Client: The target is a PIN domain-containing protein from Treponema, possibly just one domain of it. Its sequence is: MKPYLSKRIGLSVISEMELLSFPEITASEEQRVRLLINDCTVLFLTENIKNKAVILRRTYKIKLPDAIIAATAIENNLQLVTADREFKQIAELDLIPIKPALS

My starting antibody Fv is: VH: EVKLVESGGGLGQPGGSLRLSCATSGFEDDDDNSNWARQPPGKALEWLGFIRDGDKGTTTEYSASVKGRFTISRDNSQGILYLQMNTLRAEDSATYYCARREINRGYYWGQGTSVTVSS VL: DVLMTQTPLSLPVSLGDQASISCRFSQSELYKNYNPPIEWYLQKSGQSPKLLIYKVSNRDSGVPDRFSGSGSGTDFTLKISRVEAEDLGVYYCFQLFDGKYTFGGGTKLEIK

Folding the sequences together gives this model.
């Protein structure tokens, strides 16, 4: 799952780390992920994002990675695309919820 | 187009119990993030608590004023939100509202149901 | 903890006047650059609260454009550019801040 941001695709550094650190990722899978990441703008953890993430974690009692992802979208004034239902409670977000695909 | 309807209000006794209901319809988001609030006569609105479904199951939160006395629950088969009010006190006299947030929007409110606790 | 103060408590106006209602809260240095998703509600006599503004400045569907919300940090404002009779009632600000759902004390908009 990665943030989907408006007409330009931004990617939180947390989402980049999650994609590349998936257990038992194959070399082929990693290559595809790196190509996808190369098409994104990776968004860094700034001082303002850090402070927002602390606030969001206190407010919504969410995991720190999710708080950083949400804070990244909010600070950059971007929409967040996710299937993770835990983001739905975050009123500060402009959320584009997606459903898991049916096989 | 969203609609929320509270019911079950009435006269209660100190130390007694009442159960309020809220039926909702018309919300686009299928997750239920539902809230109760109240307004004592002539006073400001007060939030009481919520119930929310998430990836880790159902979560409830309560304000300090009602924690331990009130319980929020939901009947998923009927889409009905409940507020169980135990150990009633005179200061619980108020109009009770259910409210639900629409994703990317704010909170929408029902018409309210009146609760009076006489001593 | 965060204190939320809504002013004024009573706002007498003539029809056609501009009205301005303030919601302010104290906070620690952590929240200095944070914009909570303030909502504004109108409650007419005998009715339930109705959403006017969400996320500081977004009008809900059907809310006239004479209503506008603004603010950042600790100070938030609801403005009504030309008050009409249907605007009379009690206005509340509302927000989730530091894990607490808080309503302002209310502002009664009434005819002089």
């Amino acid at each position: 799952m990665k943030p989907y941001l408006s007409k330009r695709i931004g990617l939180s550094v947390i989402s980049e780390m999650e994609l590349l650190s998936f257990p038992e990722i194959t070399a082929s899978e990693e290559q595809r992920v790196r190509l996808l990441i190369n098409d994104c703008t990776v968004l860094f953890l700034t001082e303002n994002i850090k402070n927002k993430a602390v606030i969001l974690r206190r407010t919504y009692k969410i995991k720190l990675p999710d708080a950083i992802i949400a804070a990244t979208a909010i600070e950059n004034n971007l929409q967040l695309v996710t299937a993770d239902r835990e983001f739905k409670q975050i009123a500060e977000l402009d959320l584009i919820p997606i459903k898991p695909a049916l096989s | 187009e969203v609609k929320l309807v509270e019911s079950g209000g009435g006269l209660g006794q100190p130390g007694g119990s009442l159960r309020l209901s809220c039926a909702t319809s018309g919300f686009e988001d299928d997750d239920d993030n539902s809230n109760w609030a109240r307004q004592p006569p002539g006073k400001a609105l007060e939030w009481l608590g919520f119930i929310r479904d998430g990836d880790k199951g159902t979560t409830t939160e309560y304000s300090a004023s009602v924690k331990g006395r009130f319980t929020i629950s939901r009947d998923n088969s009927q889409g009905i939100l409940y507020l169980q009010m135990n150990t009633l006190r005179a200061e619980d006299s108020a109009t009770y509202y259910c409210a639900r947030r629409e994703i990317n929007r704010g909170y929408y409110w029902g018409q309210g149901t009146s609760v009076t606790v006489s001593s | 903890d965060v204190l939320m103060t809504q002013t004024p408590l009573s706002l007498p106006v003539s029809l056609g006047d501009q009205a301005s209602i303030s919601c302010r809260f104290s906070q620690s240095e952590l929240y200095k650059n944070y914009n909570p998703p303030i909502e504004w509600y109108l409650q007419k006599s005998g009715q339930s609260p109705k959403l006017l503004i969400y996320k500081v400045s977004n009008r809900d569907s059907g809310v006239p454009d004479r209503f506008s919300g603004s603010g950042s940090g600790t100070d938030f404002t609801l403005k009504i550019s030309r008050v009409e009779a249907e605007d009379l009632g009690v206005y509340y600000c509302f927000q989730l801040f530091d894990g607490k759902y808080t309503f302002g004390g209310g502002t009664k908009l009434e005819i002089k």

Where does it sit?

Consultant: On the target's helix around Ile55, the following loop, and the stretch from Arg85 into the strand containing Leu95. Numbering runs sequentially along each chain, with no antibody scheme. Every structure and binding effect here is computed rather than measured.

Client: Quick sanity check on heavy-chain R101H + light-chain Y31F + K55R + L96M: predicted gain, loss, or wash? In order, the originals touch target Lys88 and Ala91; Ile55; Leu93; and Thr59 and Tyr60.

Consultant: Loss. The histidine only grazes Lys88, the phenylalanine leaves Ile55, and the methionine keeps just Tyr60. The new arginine adds contacts with Ala91 and Asp94, apparently too little to compensate.

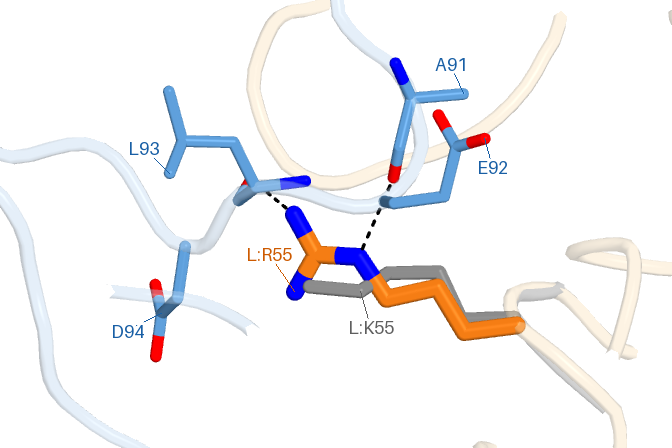
Light-chain K55R near target Ala91 to Asp94, with the old side chain gray, the new orange and the target blue. Each close-up shows one of several predicted models, with close polar atoms joined by dashes; only those that persist from model to model count as bonds in the text.

Client: What's the predicted verdict on heavy-chain R101E + light-chain G99S? The arginine hydrogen-bonds to target Lys88's backbone and rests on Ala91; the glycine skims Arg58 and Thr59.

Consultant: Very unfavourable, with much weaker predicted binding. No reliable placement emerges. Glutamate cannot donate arginine's hydrogen bond, which may matter, but the substitutions aren't separated.

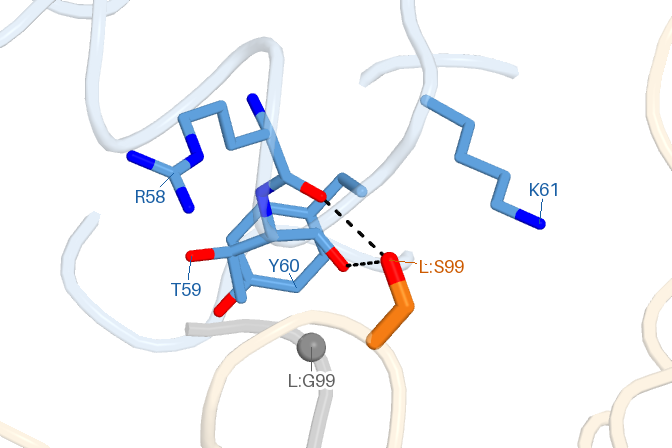
Light-chain G99S beside target Arg58 to Lys61.

Client: Does heavy-chain N104G bind less or more avidly than the incumbent in the model? This CDR-H3 asparagine lies against target Asp94 and Leu95, hydrogen-bonding to Leu95's backbone.

Consultant: Less avidly, as modelled. Glycine makes no lasting contact, and light-chain Lys55 also loses its bond to target Leu93. The asparagine probably anchors the antibody along this strand.

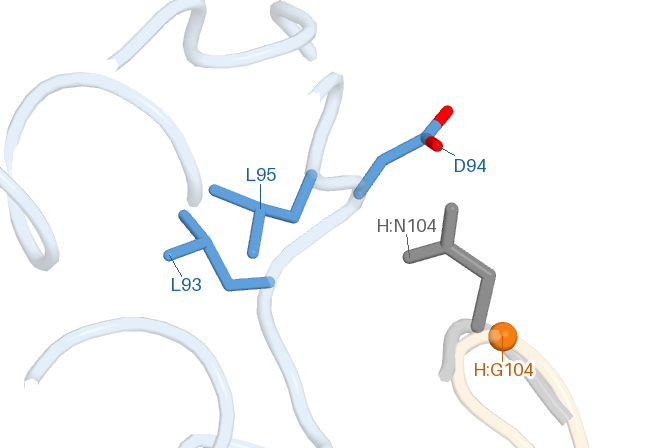
Heavy-chain N104G beside target Leu93, Asp94 and Leu95.

Client: Light-chain G99T replaces the CDR-L3 glycine that skims target Arg58 and Thr59. Predicted gain, loss, or wash?

Consultant: Gain, so it becomes the incumbent. Threonine packs against Thr59 and Lys61, plausibly filling space that glycine leaves empty.

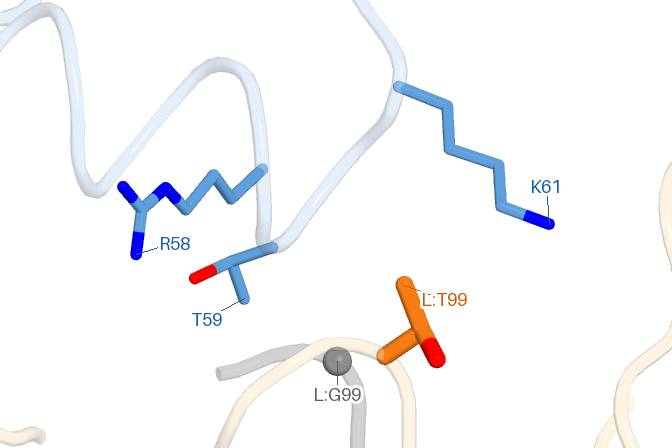
Light-chain G99T with target Arg58, Thr59 and Lys61.

Client: What's the computed verdict on heavy-chain D53Y + light-chain Y31F? The aspartate brushes target Arg85, and the tyrosine rests on Ile55.

Consultant: Neutral. Predicted binding is about unchanged, and the incumbent stays. The new tyrosine packs against Arg85, and the phenylalanine against Ile55 and Arg58. Heavy-chain Asp55 loses its packing on Arg85, so the gains may be offset.

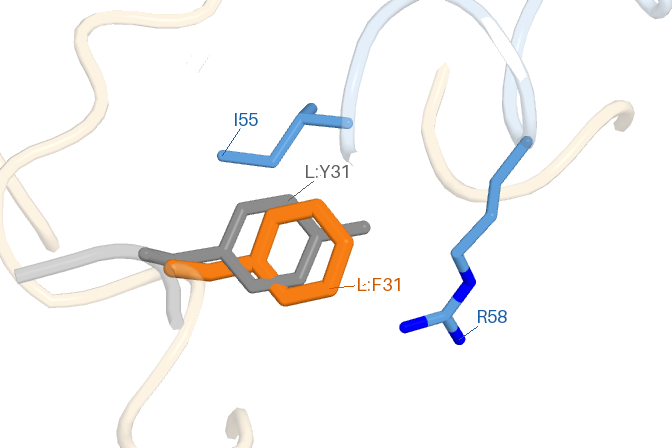
Light-chain Y31F with target Ile55 and Arg58.

Client: Is heavy-chain N104I, replacing the asparagine bonded to target Leu95's backbone, predicted to bind less or more avidly?

Consultant: Far less avidly in the prediction, with no dependable pose. Isoleucine is branched and nonpolar, likely a poor match for exposed backbone.

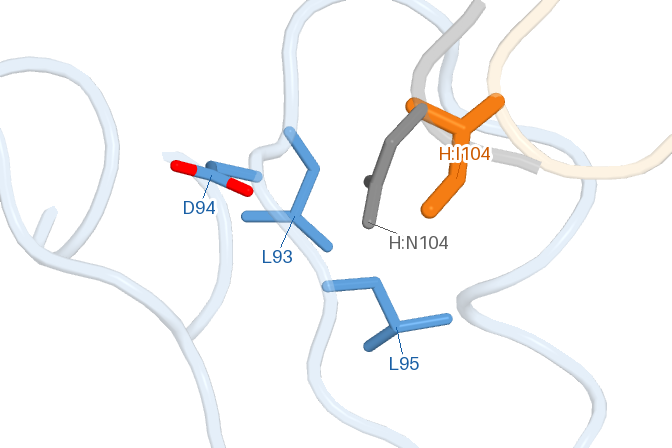
Heavy-chain N104I beside target Leu93, Asp94 and Leu95.

Client: Quick check on heavy-chain K56R + Y107H: modelled gain, loss, or wash? The lysine presses against target Lys63 despite their like charges; the tyrosine has no steady contact.

Consultant: Gain, and both carry forward. Arginine stays beside Lys63 but adds packing, a backbone hydrogen bond and a salt bridge with Glu86. Heavy-chain Arg52 also pairs with Glu86, while Asp32 replaces Asp31 as target Arg85's partner. The histidine stays off the target, so arginine is the likelier contributor, though it isn't isolated.

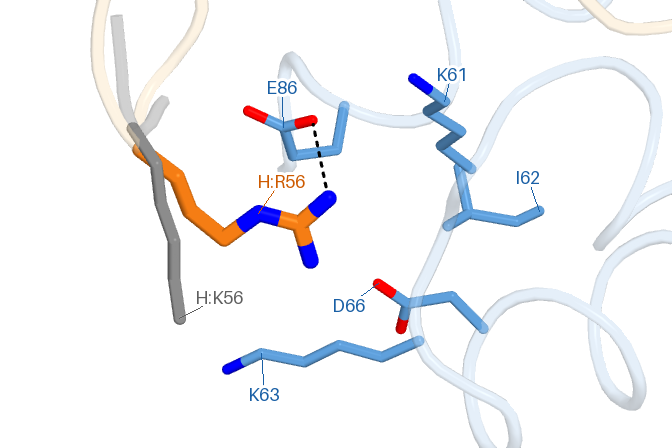
Heavy-chain K56R among target Lys61, Ile62, Lys63, Asp66 and Glu86.

Client: What's the predicted verdict on heavy-chain R52L + R101N + light-chain Y31S + L96I? In order, the originals engage target Arg85, Glu86 and Gln89; Lys88 and Ala91; Ile55; and Thr59 and Tyr60.

Consultant: Strongly unfavourable, with much weaker computed binding. Leucine keeps only Gln89, asparagine only the bond to Lys88, and serine loses Ile55; isoleucine preserves its contacts. Light-chain Tyr34 also releases target Glu92. Shortening several side chains probably sheds too much polar contact and packing.

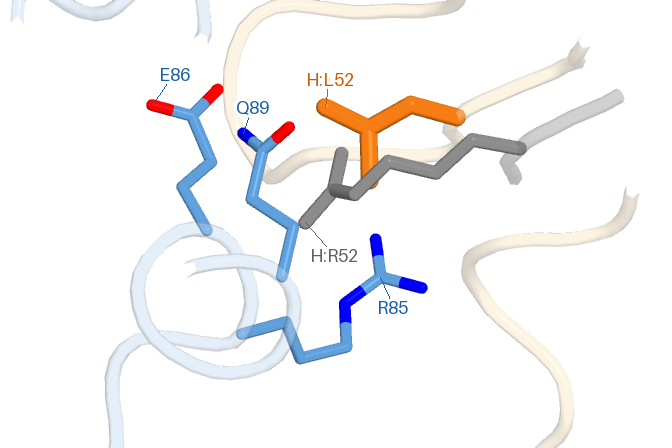
Heavy-chain R52L with target Arg85, Glu86 and Gln89.

Client: Should we expect heavy-chain R56E + N104W to bind less or more avidly? The arginine spans target Lys63 and Glu86, and the asparagine holds Asp94 and Leu95.

Consultant: Less avidly, the model predicts. Glutamate trades the Glu86 salt bridge for one with Lys63. Tryptophan still bonds to Leu95's backbone but packs on Pro97 instead, and heavy-chain Ile103 slips off Leu95. Its bulk may disturb the fit along the strand.

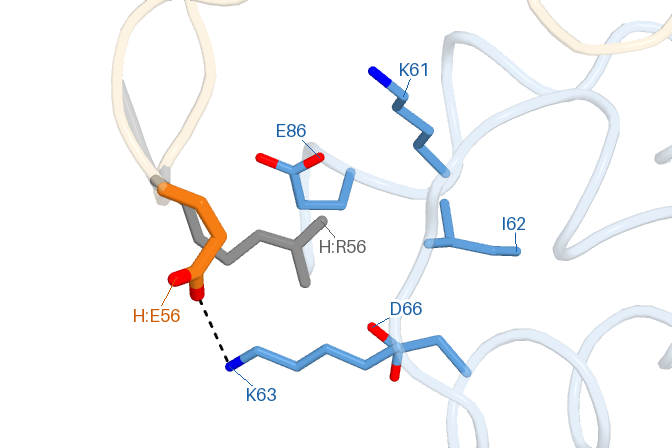
Heavy-chain R56E near target Lys61, Lys63 and Glu86.

Client: Light-chain Y34K + P37N + L96I + D98S: predicted gain, loss, or wash? The tyrosine lies on target Ile55 and hydrogen-bonds to Glu92, and the proline touches Ala91 and Glu92. The leucine contacts Thr59 and Tyr60; the aspartate grazes Arg58 and Thr59.

Consultant: A large loss, without a trustworthy pose. Removing both rings around Glu92 could undo CDR-L1's fit, but no single substitution can be blamed.

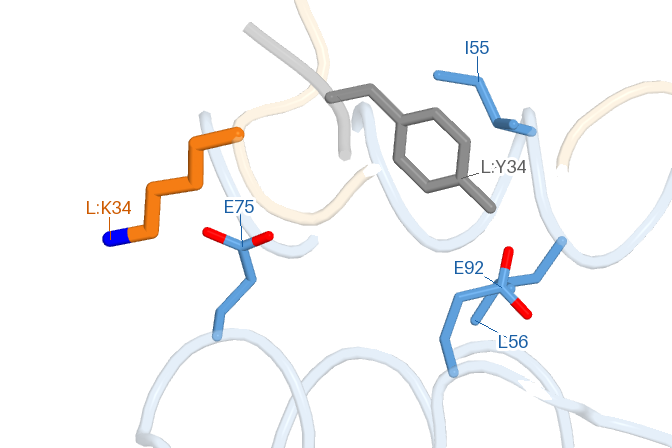
Light-chain Y34K near target Ile55, Leu56, Glu75 and Glu92.

Client: What's the computed verdict on heavy-chain N104F + light-chain Y34N? The originals hydrogen-bond to target Leu95 and Glu92, respectively.

Consultant: Very unfavourable, with binding predicted to be far weaker. Phenylalanine packs on Leu95 and Pro97 without the backbone bond. The new asparagine touches Ile55 and bonds to Lys52, but abandons Glu92. Losing both original hydrogen bonds probably outweighs the new contacts.

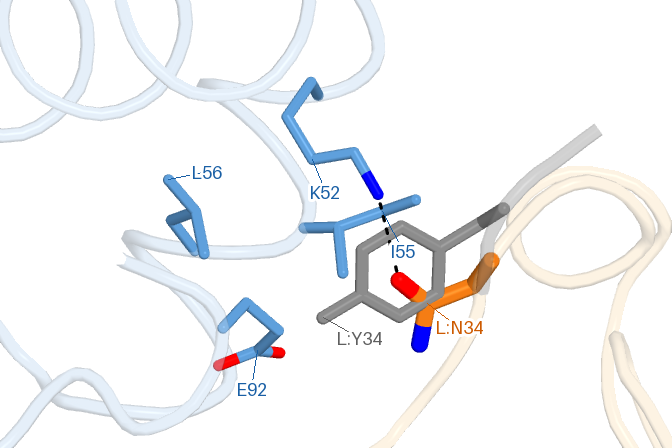
Light-chain Y34N with target Lys52, Ile55, Leu56 and Glu92.

Client: Does heavy-chain R56D + I103F bind less or more avidly in the model? The arginine bridges to target Glu86 beside Lys63; the isoleucine packs on Lys88 and Leu95.

Consultant: Less avidly, as computed. Aspartate pairs with Lys63 but puts negative charge near Glu86. Phenylalanine swaps Lys88 for Pro97, and heavy-chain Asn104 loses its packing on the strand. Either change could be responsible.

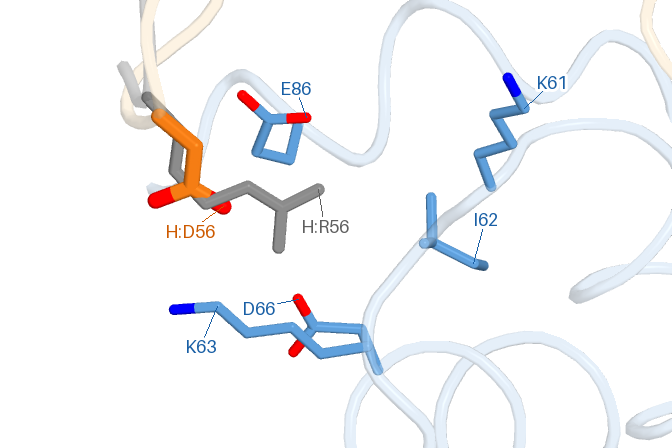
Heavy-chain R56D near target Lys61, Lys63 and Glu86.

Client: Quick check on heavy-chain D55H + R56W: predicted gain, loss, or wash? The aspartate forms a salt bridge with target Arg85, and the arginine with Glu86.

Consultant: Loss. Histidine moves to Lys63 and Glu86, and tryptophan to Lys61. Both salt bridges vanish, as do those of heavy-chain Asp32 and Arg52, suggesting this patch depends on paired charges.

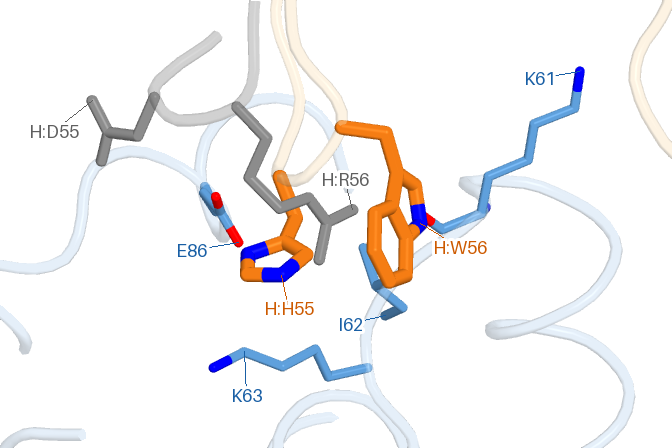
Heavy-chain D55H + R56W near target Lys61, Lys63 and Glu86, with the old binder laid onto the new pose.

Client: What's the predicted verdict on light-chain L96F? The leucine sits against target Thr59 and Tyr60.

Consultant: Unfavourable, with weaker modelled binding. Phenylalanine touches the same residues, while heavy-chain Ile103 loses target Leu95. The ring may be too bulky, but the contacts don't settle it.

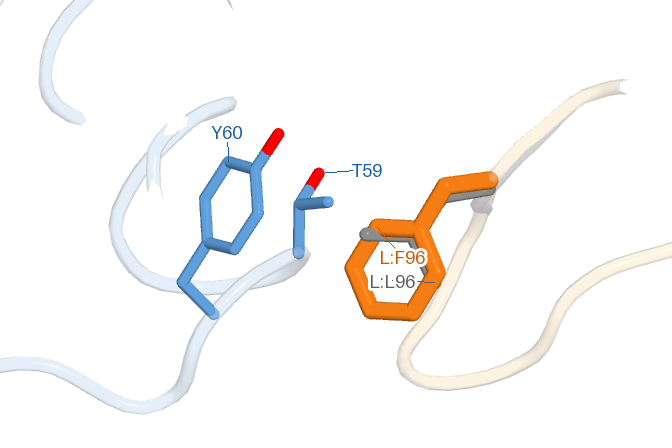
Light-chain L96F against target Thr59 and Tyr60.

Client: Is heavy-chain R101D + N104D expected to bind less or more avidly? The originals hydrogen-bond to the target backbone at Lys88 and Leu95.

Consultant: It's predicted to bind far less avidly. The aspartate at 101 forms a salt bridge with Lys88, but the one at 104 loses steady contact. The pose shifts, and heavy-chain Asp55 leaves target Arg85. Aspartate side chains cannot donate hydrogen bonds, which likely costs more than the new charge pair returns.

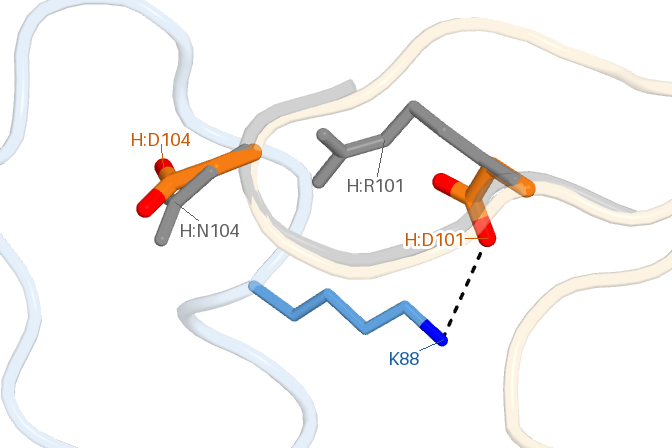
Heavy-chain R101D + N104D near target Lys88, with the old binder laid onto the new pose.

Client: Heavy-chain G54S + light-chain P36F + L96P + T99R: predicted gain, loss, or wash? The glycine skims target Arg85 and Glu86, and the proline has no steady contact. The leucine touches Thr59 and Tyr60; the threonine bonds backbone to backbone with Thr59 and touches Lys61.

Consultant: Gain, and all four are kept. Serine hydrogen-bonds to Glu86, phenylalanine packs on Ile55, and the new proline retains Thr59 and Tyr60. Arginine packs on Tyr60 and Lys61 and bonds to the backbone from Arg57 through Tyr60, plausibly capping the helix end. Heavy-chain Glu61 loses its salt bridge to target Lys61. Individual credit can't be assigned.

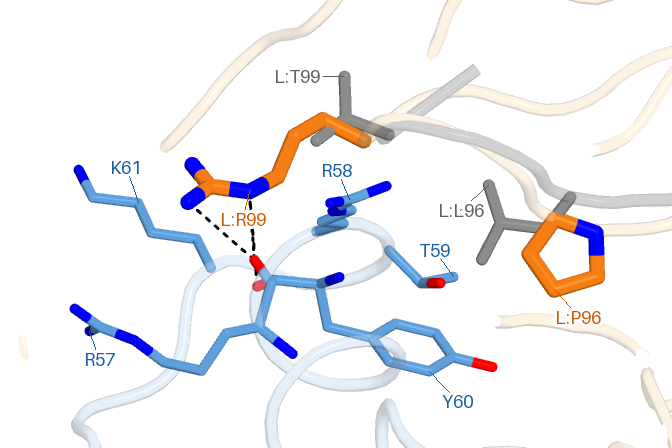
Light-chain T99R + L96P along target Arg57 to Lys61.

Client: Which design is best overall?

Consultant: That mutant, predicted to bind far better than the start, with a confidently modelled interface. It carries heavy-chain G54S + K56R + Y107H and light-chain P36F + L96P + G99R: VH: EVKLVESGGGLGQPGGSLRLSCATSGFEDDDDNSNWARQPPGKALEWLGFIRDSDRGTTTEYSASVKGRFTISRDNSQGILYLQMNTLRAEDSATYYCARREINRGHYWGQGTSVTVSS VL: DVLMTQTPLSLPVSLGDQASISCRFSQSELYKNYNFPIEWYLQKSGQSPKLLIYKVSNRDSGVPDRFSGSGSGTDFTLKISRVEAEDLGVYYCFQPFDRKYTFGGGTKLEIK

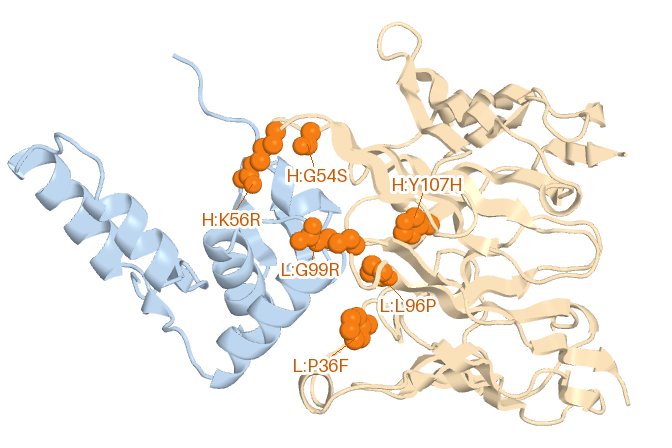
The whole final complex, with the target pale blue, the binder pale orange and changed side chains as orange spheres.

Client: What does this target want from a binder?

Consultant: The predictions favor hydrogen bonds to its exposed backbone. Heavy-chain Arg101 and Asn104 supply them at target Lys88 and Leu95, with Ile103 packing alongside. Light-chain Lys55 does so at Leu93, and Arg99 at the helix end.

Target Arg85 and Lys88 suit acidic partners: heavy-chain Asp29, Asp32 and Asp55. Around target Glu86, the predictions favor heavy-chain Ser54 as a donor and long arginines at 52 and 56, though their salt bridges don't persist in the final model.

Target Ile55 suits aromatic rings at light-chain 31, 34 and 36, with Tyr34 also bonding to Glu92. Target Thr59 and Tyr60 suit leucine or proline at light-chain 96.

Avoid replacing heavy-chain Asn104 or putting phenylalanine at light-chain 96. Be wary of acids at heavy-chain 56 and 101, and of losing light-chain Tyr34, although that evidence comes only from combined substitutions.